A tryptophan, set among tyrosines and aliphatic side chains on a group of strands, marks the site considered here on a bacterial avidin family protein. Loops bearing both acidic and basic residues complete the surface, and the binder is a nanobody. All structures and outcomes are computed, not measured, with each effect coming from a comparison of predicted interfaces.

Target sequence: MSENVNHSIAGSWLGKYGYQDDSDGSTFEAVFLESRGYIEGSILDDCSLGEAFVTGTFVYPNISFTKKYRKPGLEPVEYRGQMSEDGQSLLGVWTIKAERPGLLDNRGTWTAFRDGTENAFPIKTLRKELLAQAGS

Starting nanobody: QVQLVESGGGLVQAGGSLRLSCVVSGSISDDVIMGWYRQAPGKQRELVAAIRAGIFRRYVDSVKGRFTISKDNAKKTVYLQMNSLKPEDTADYFCNLKDADDPDNQVWGQGTQVTVSS

Predicted structure:
Amino acid sequence: MSENVNHSIAGSWLGKYGYQDDSDGSTFEAVFLESRGYIEGSILDDCSLGEAFVTGTFVYPNISFTKKYRKPGLEPVEYRGQMSEDGQSLLGVWTIKAERPGLLDNRGTWTAFRDGTENAFPIKTLRKELLAQAGS
Amino acid sequence: QVQLVESGGGLVQAGGSLRLSCVVSGSISDDVIMGWYRQAPGKQRELVAAIRAGIFRRYVDSVKGRFTISKDNAKKTVYLQMNSLKPEDTADYFCNLKDADDPDNQVWGQGTQVTVSS
């Protein structure tokens, strides 16, 4: 089995979303948990929208999930996309469905890459050790 | 103190296009809702379009497919691209900024007139 091929969606991802020109978007960090074709997890946007919950499905290469922000008053965002053959990237579209009469759905694009693609190691443990050293 | 300065209004024939700009000066919170409102003579001010964090965009039904709201964070500017203009779009257009966590904390621009002829 090649070390470069990982078709499980589980783990940490770094991504971005936006409209076609990316001027109106944000980067984000995602953590997915996967079991029997279902996914759940969290996304933290690098903007004022903040944290969101994720629920959905992943059956290689197809991913589909609902992103629901913790902040009130925001519509759920529907993400759909595909994993690359090398298992290192995701590419897709997002949609916000209108919840009120007279509003149109919005849509754009998103991409993500595995966090820590060089090595698979417990990043949380490493960060904890580095923070402890800096505090001393 | 936040100030909003609109520009881009004017006289245009039906079917034409205009782009309104709203430049934000001063310090703003991280989570704001910016929008365009309009008011025709004898009518109440109505929401035209609003934007939050770039991707949450809303439009009144009468302008969907014709108007697009967008922002340029580097220039601290919000735009309203108005295409396929109709005489019914004639109004004063006002930029608005609200704190998403405290919507009563809002600021208005002084407005820019859009007149769409015949």

Residues are numbered sequentially along each chain, without an antibody numbering scheme. The starting nanobody serves as the current lead until a variant improves on it.

The first substitution is R58N, in CDR2. The binder's Arg58 forms a salt bridge with target Glu75 and rests against Leu103, but also lies near the like charge of Arg100. Put simply, the variant is predicted to stick to the target about as before, and the current lead stays. Asn58 only grazes target Glu75 and Glu99, while binder Asp61 gains a salt bridge with Arg100. That pairing and the relief of repulsion may offset the lost contacts.

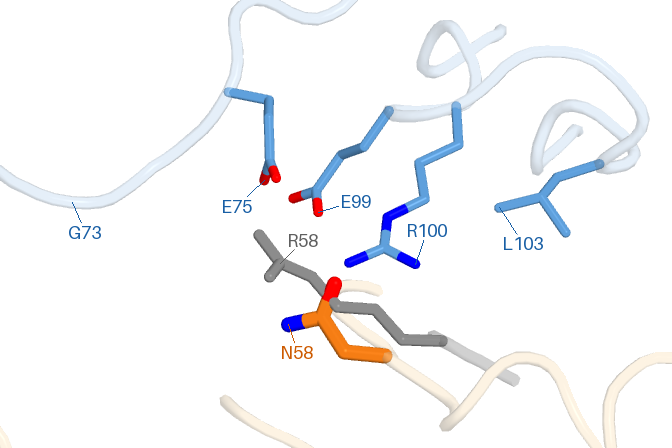
R58N beside target Glu75, Glu99, Arg100 and Leu103, with the old side chain gray, the new one orange and target residues blue. Each close-up shows one of several predicted models, with close polar atoms joined by dashes; some don't hold up in repeat predictions, and the text doesn't count them.

Q106E alters a CDR3 glutamine that has no consistent contact with the target. As a result of this substitution, predicted affinity increases, and the variant becomes the current lead. Glu106 finds no regular partner either, so the contacts do not explain the gain.

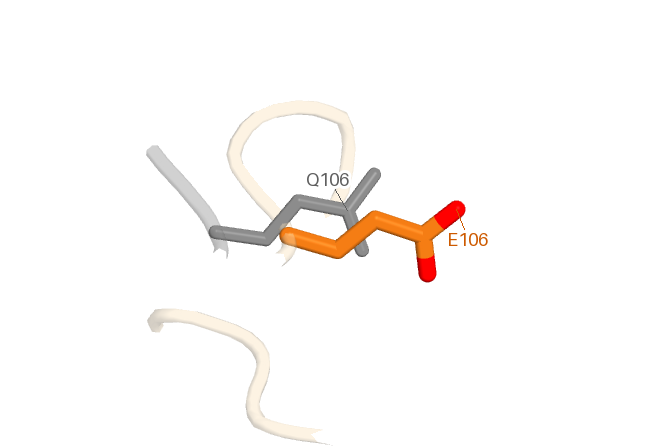
Q106E, with no target residue near enough to be drawn.

R58S returns to the arginine that pairs with target Glu75 and touches Leu103. The expectation is that it weakens binding, and it is set aside. The complex cannot be modelled reliably. Serine may be too short to replace the arginine's contacts, though why asparagine was tolerated remains unclear.

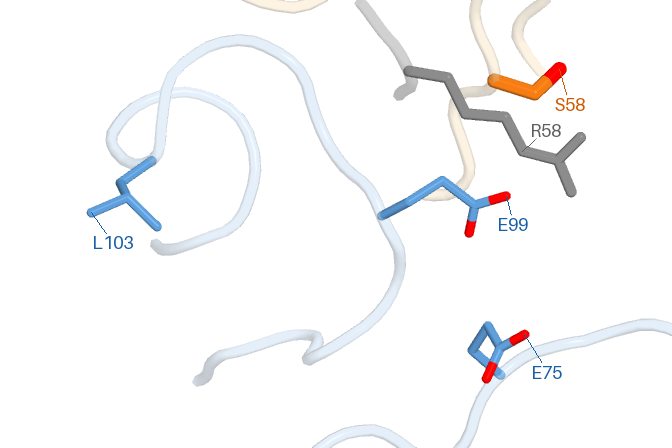
R58S with target Glu75, Glu99 and Leu103.

In CDR1, D31N replaces an aspartate that forms a salt bridge with target Lys71. Computed against the current lead, the outcome is strongly negative for binding. No dependable pose emerges. Since asparagine keeps nearly the same shape, loss of the negative charge is the likely cause.

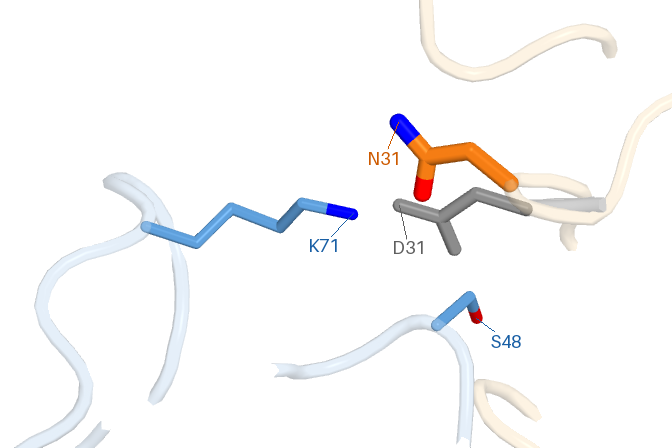
D31N laid onto the earlier design's pose, near target Ser48 and Lys71.

I55P changes a CDR2 isoleucine that lies against target Tyr17, Tyr19 and Trp94 and hydrogen-bonds to Tyr19 through its backbone. Compared with the current lead, it is predicted to enhance affinity, and it is carried forward. Pro55 keeps the hydrogen bond and the contacts with Tyr17 and Trp94, trading packing against Tyr19 for Ile96. Elsewhere, the binder's own Lys71 gains a salt bridge with target Asp24, and binder Arg58 loses its bridge to Glu75. The proline ring plausibly stiffens the loop while offering a compact nonpolar face to the aromatic residues.

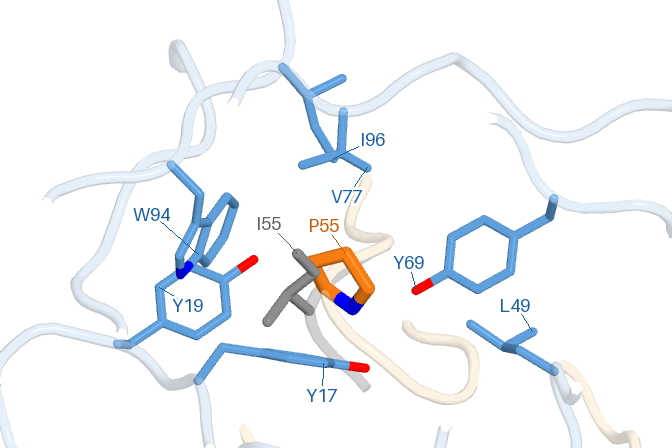
I55P among target Tyr17, Tyr19, Trp94 and Ile96.

Next door, G54L adds a side chain where glycine only brushes target Tyr17, Cys47 and Leu49. As modelled, the variant probably binds worse, and glycine stays. Leu54 contacts target Tyr17, Tyr19 and Gly25 and makes a backbone hydrogen bond to Tyr19. However, binder Pro55 shifts from target Ile96 to Leu49, and binder Arg57 and Lys71 both lose their salt bridges with Asp24. The added bulk seems to cost its neighbors more than it contributes.

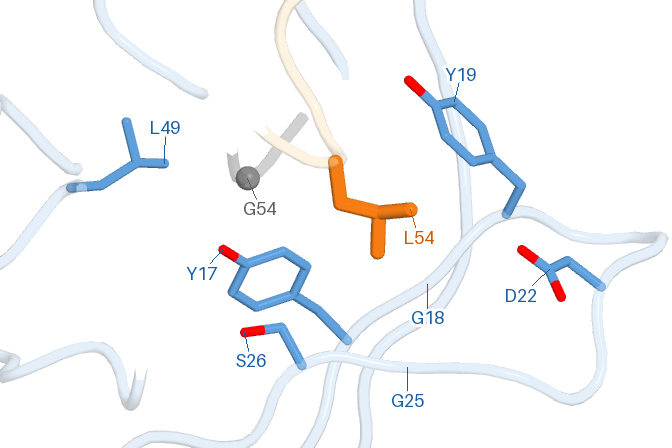
G54L with target Tyr17, Tyr19, Gly25 and Leu49.

F56Y adds a hydroxyl to the CDR2 ring lodged among target Leu49, Tyr69, Leu74, Glu75, Val77 and Ile96. Put simply, it is predicted to make the binder stick more tightly, and it joins the current lead. Tyr56 retains all these contacts except Val77 and hydrogen-bonds to the backbone of Glu75. Binder Arg58 regains its salt bridge with Glu75, while binder Lys71 loses its bridge with Asp24. The likely benefit is a polar anchor added with little sacrifice of packing.

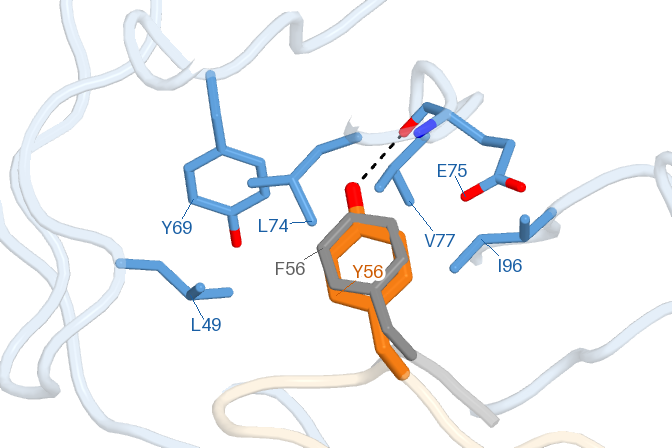
F56Y among target Leu49, Tyr69, Leu74, Glu75, Val77 and Ile96.

Y56R exchanges that tyrosine, with its nonpolar contacts and its bond to target Glu75, for a flexible cation. As a result, computed affinity decreases. The nanobody adopts a different pose in which Arg56 has no stable partner, suggesting that the largely hydrophobic pocket accommodates a charge poorly.

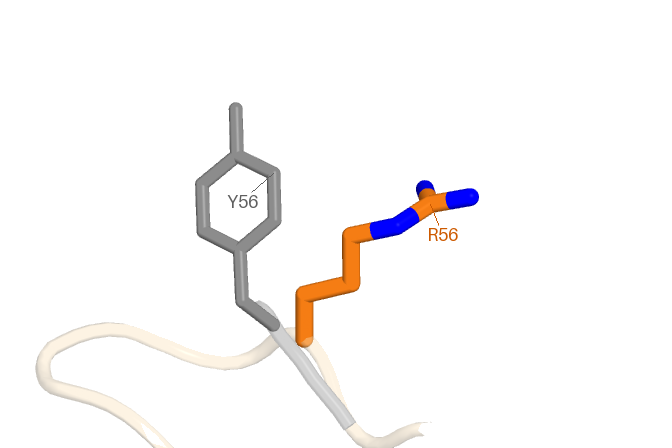
Y56R with the old binder laid onto the new pose and no target residue close enough to draw.

Y56N puts a small amide in place of the same ring between target Leu49, Tyr69, Leu74 and Ile96. The expectation is that it greatly weakens binding. The binder's placement becomes uncertain. Asparagine can form hydrogen bonds, but presumably lacks the reach and surface to fill this space.

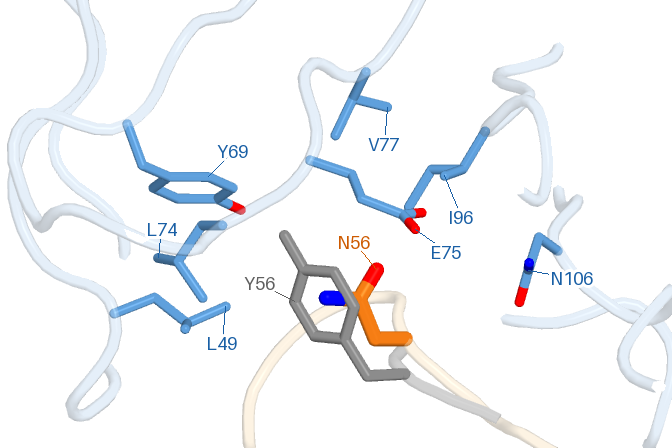
Y56N with target Leu49, Tyr69, Leu74, Glu75 and Ile96.

Y56P replaces the pocket-filling tyrosine with a second consecutive proline. Computed against the current lead, the outcome is sharply negative for binding, so Tyr56 remains. The pose changes, and Pro56 makes no lasting contact. Proline offers neither an aromatic face nor a hydroxyl, and its backbone constraint may also distort the loop here.

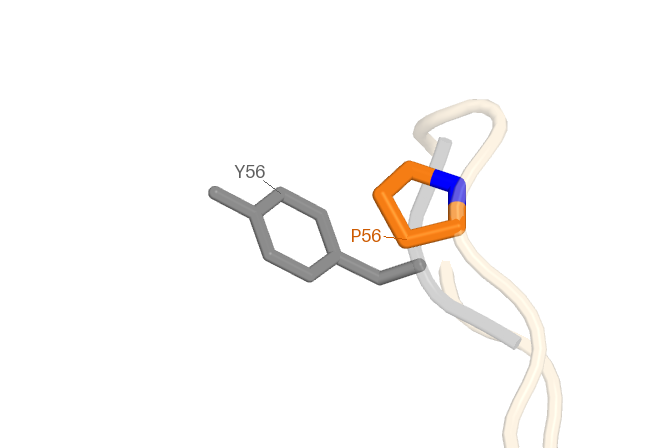
Y56P with the old binder superimposed on the new pose and no target residue within drawing range.

R57K concerns a CDR2 arginine that leans on target Tyr19, engages Asp24 by a salt bridge and a hydrogen bond to its backbone, and bonds through its own backbone to target Asn106. Compared with the current lead, the substitution is predicted to reduce affinity, and it is not kept. Lys57 preserves most of these interactions and packs against Asp24, but loses the bond to that residue's backbone. Charge alone appears insufficient, perhaps because arginine's guanidinium can serve more acceptors across a broad, flat surface.

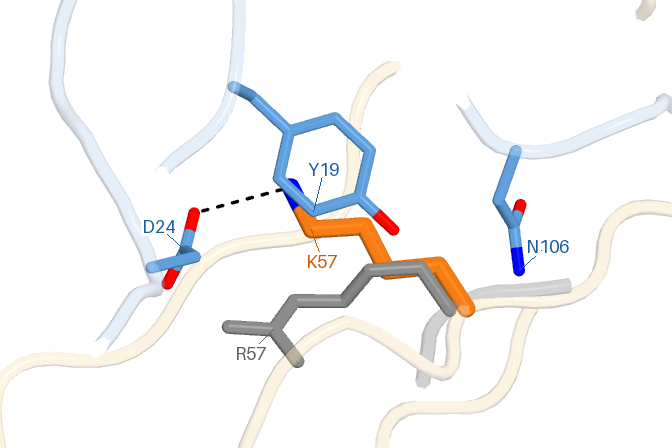
R57K with target Tyr19, Asp24 and Asn106.

R58N now recurs in a background where Arg58 forms salt bridges with both target Glu75 and Glu99. By prediction, this variant probably binds worse, and arginine is retained. Asn58 makes only glancing contact with target Leu103 and Asn106. The same substitution was neutral earlier, and the difference may be that the arginine now has two acidic partners to lose.

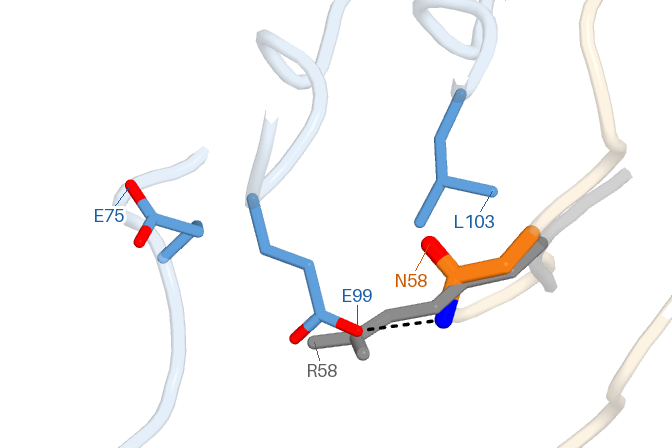
R58N near target Glu75, Glu99 and Leu103.

D31S places a small hydroxyl side chain where the CDR1 aspartate pairs with target Lys71. Put simply, the binder is predicted to stick far less tightly, and Asp31 stays. No trustworthy arrangement of the complex is found. Two different neutral replacements now point to the importance of the charge pair.

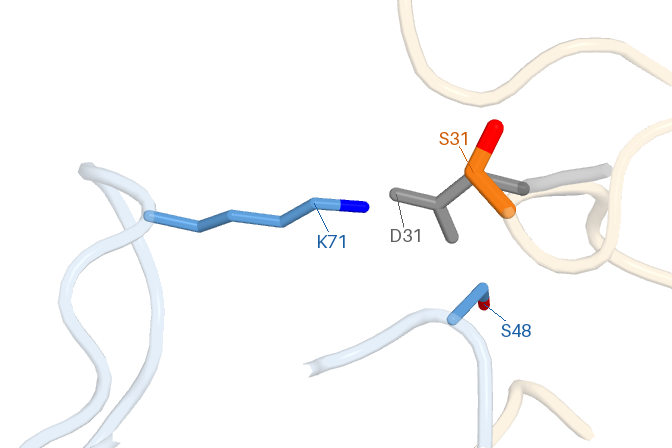
D31S with target Ser48 and Lys71.

Y59M changes a CDR2 tyrosine that touches target Leu104 and shares a backbone-to-backbone hydrogen bond with it. As a result of the substitution, predicted affinity increases, and the variant becomes the current lead. Met59 keeps both interactions. Binder Lys71 comes to rest against target Asp24, while binder Arg58 loses its bridge to Glu75 and lies near Arg100. A flexible methionine may fit the leucine better, but the contacts give no clear explanation.

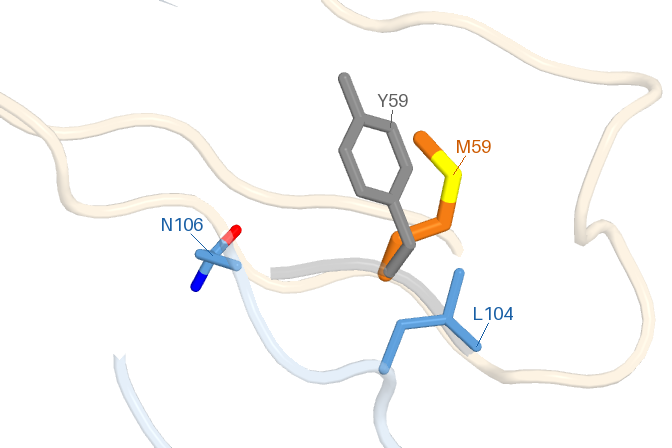
Y59M with target Leu104 and Asn106.

R57Q substitutes a neutral amide for the arginine that contacts target Tyr19, Asp24 and Asn106. The expectation is that it weakens binding severely, and the current lead stands. The nanobody docks differently, leaving Gln57 without a persistent contact. Taken with the milder loss for lysine, this suggests that positive charge matters here and that arginine's geometry adds to it.

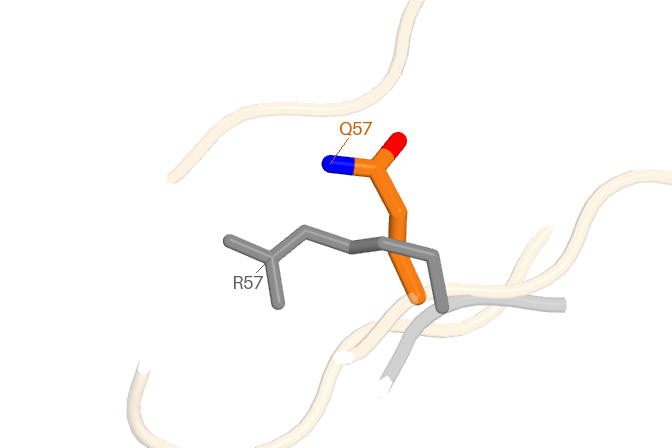
R57Q with the old binder laid onto the new pose and no target residue near enough to show.

The best design overall is I55P+F56Y+Y59M+Q106E. It is predicted to bind far better than the starting nanobody, and its interface is modelled with confidence.

Final sequence: QVQLVESGGGLVQAGGSLRLSCVVSGSISDDVIMGWYRQAPGKQRELVAAIRAGPYRRMVDSVKGRFTISKDNAKKTVYLQMNSLKPEDTADYFCNLKDADDPDNEVWGQGTQVTVSS

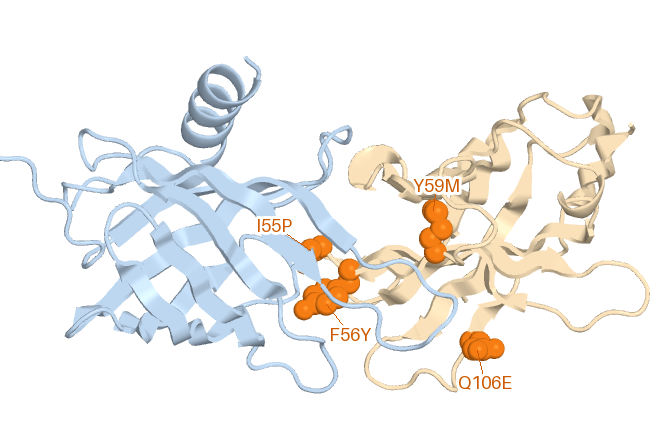
The final complex, with the target pale blue, the binder pale orange and the side chains of I55P+F56Y+Y59M+Q106E as orange spheres.

Against this target, the predictions favor an interface carried by CDR2, with a nonpolar center flanked by charge pairs. At the center, they favor a compact proline at binder position 55 against target Tyr17, Trp94 and Ile96, and an aromatic ring at 56, preferably a tyrosine that reaches the backbone of Glu75. On the flanks, they favor aspartate at 31 opposite target Lys71 and arginine at 57 opposite Asp24. Arginine at 58, near target Glu75 and Glu99, is also worth keeping, although its value depends on the background. Methionine at 59, against target Leu104, and glutamate at 106, outside the contact surface, are preferred for less evident reasons.

The changes to avoid are a bulky leucine at 54, a charged, small polar or proline side chain at 56, neutral replacements at 31 or 57, and even the conservative exchange of arginine for lysine at 57.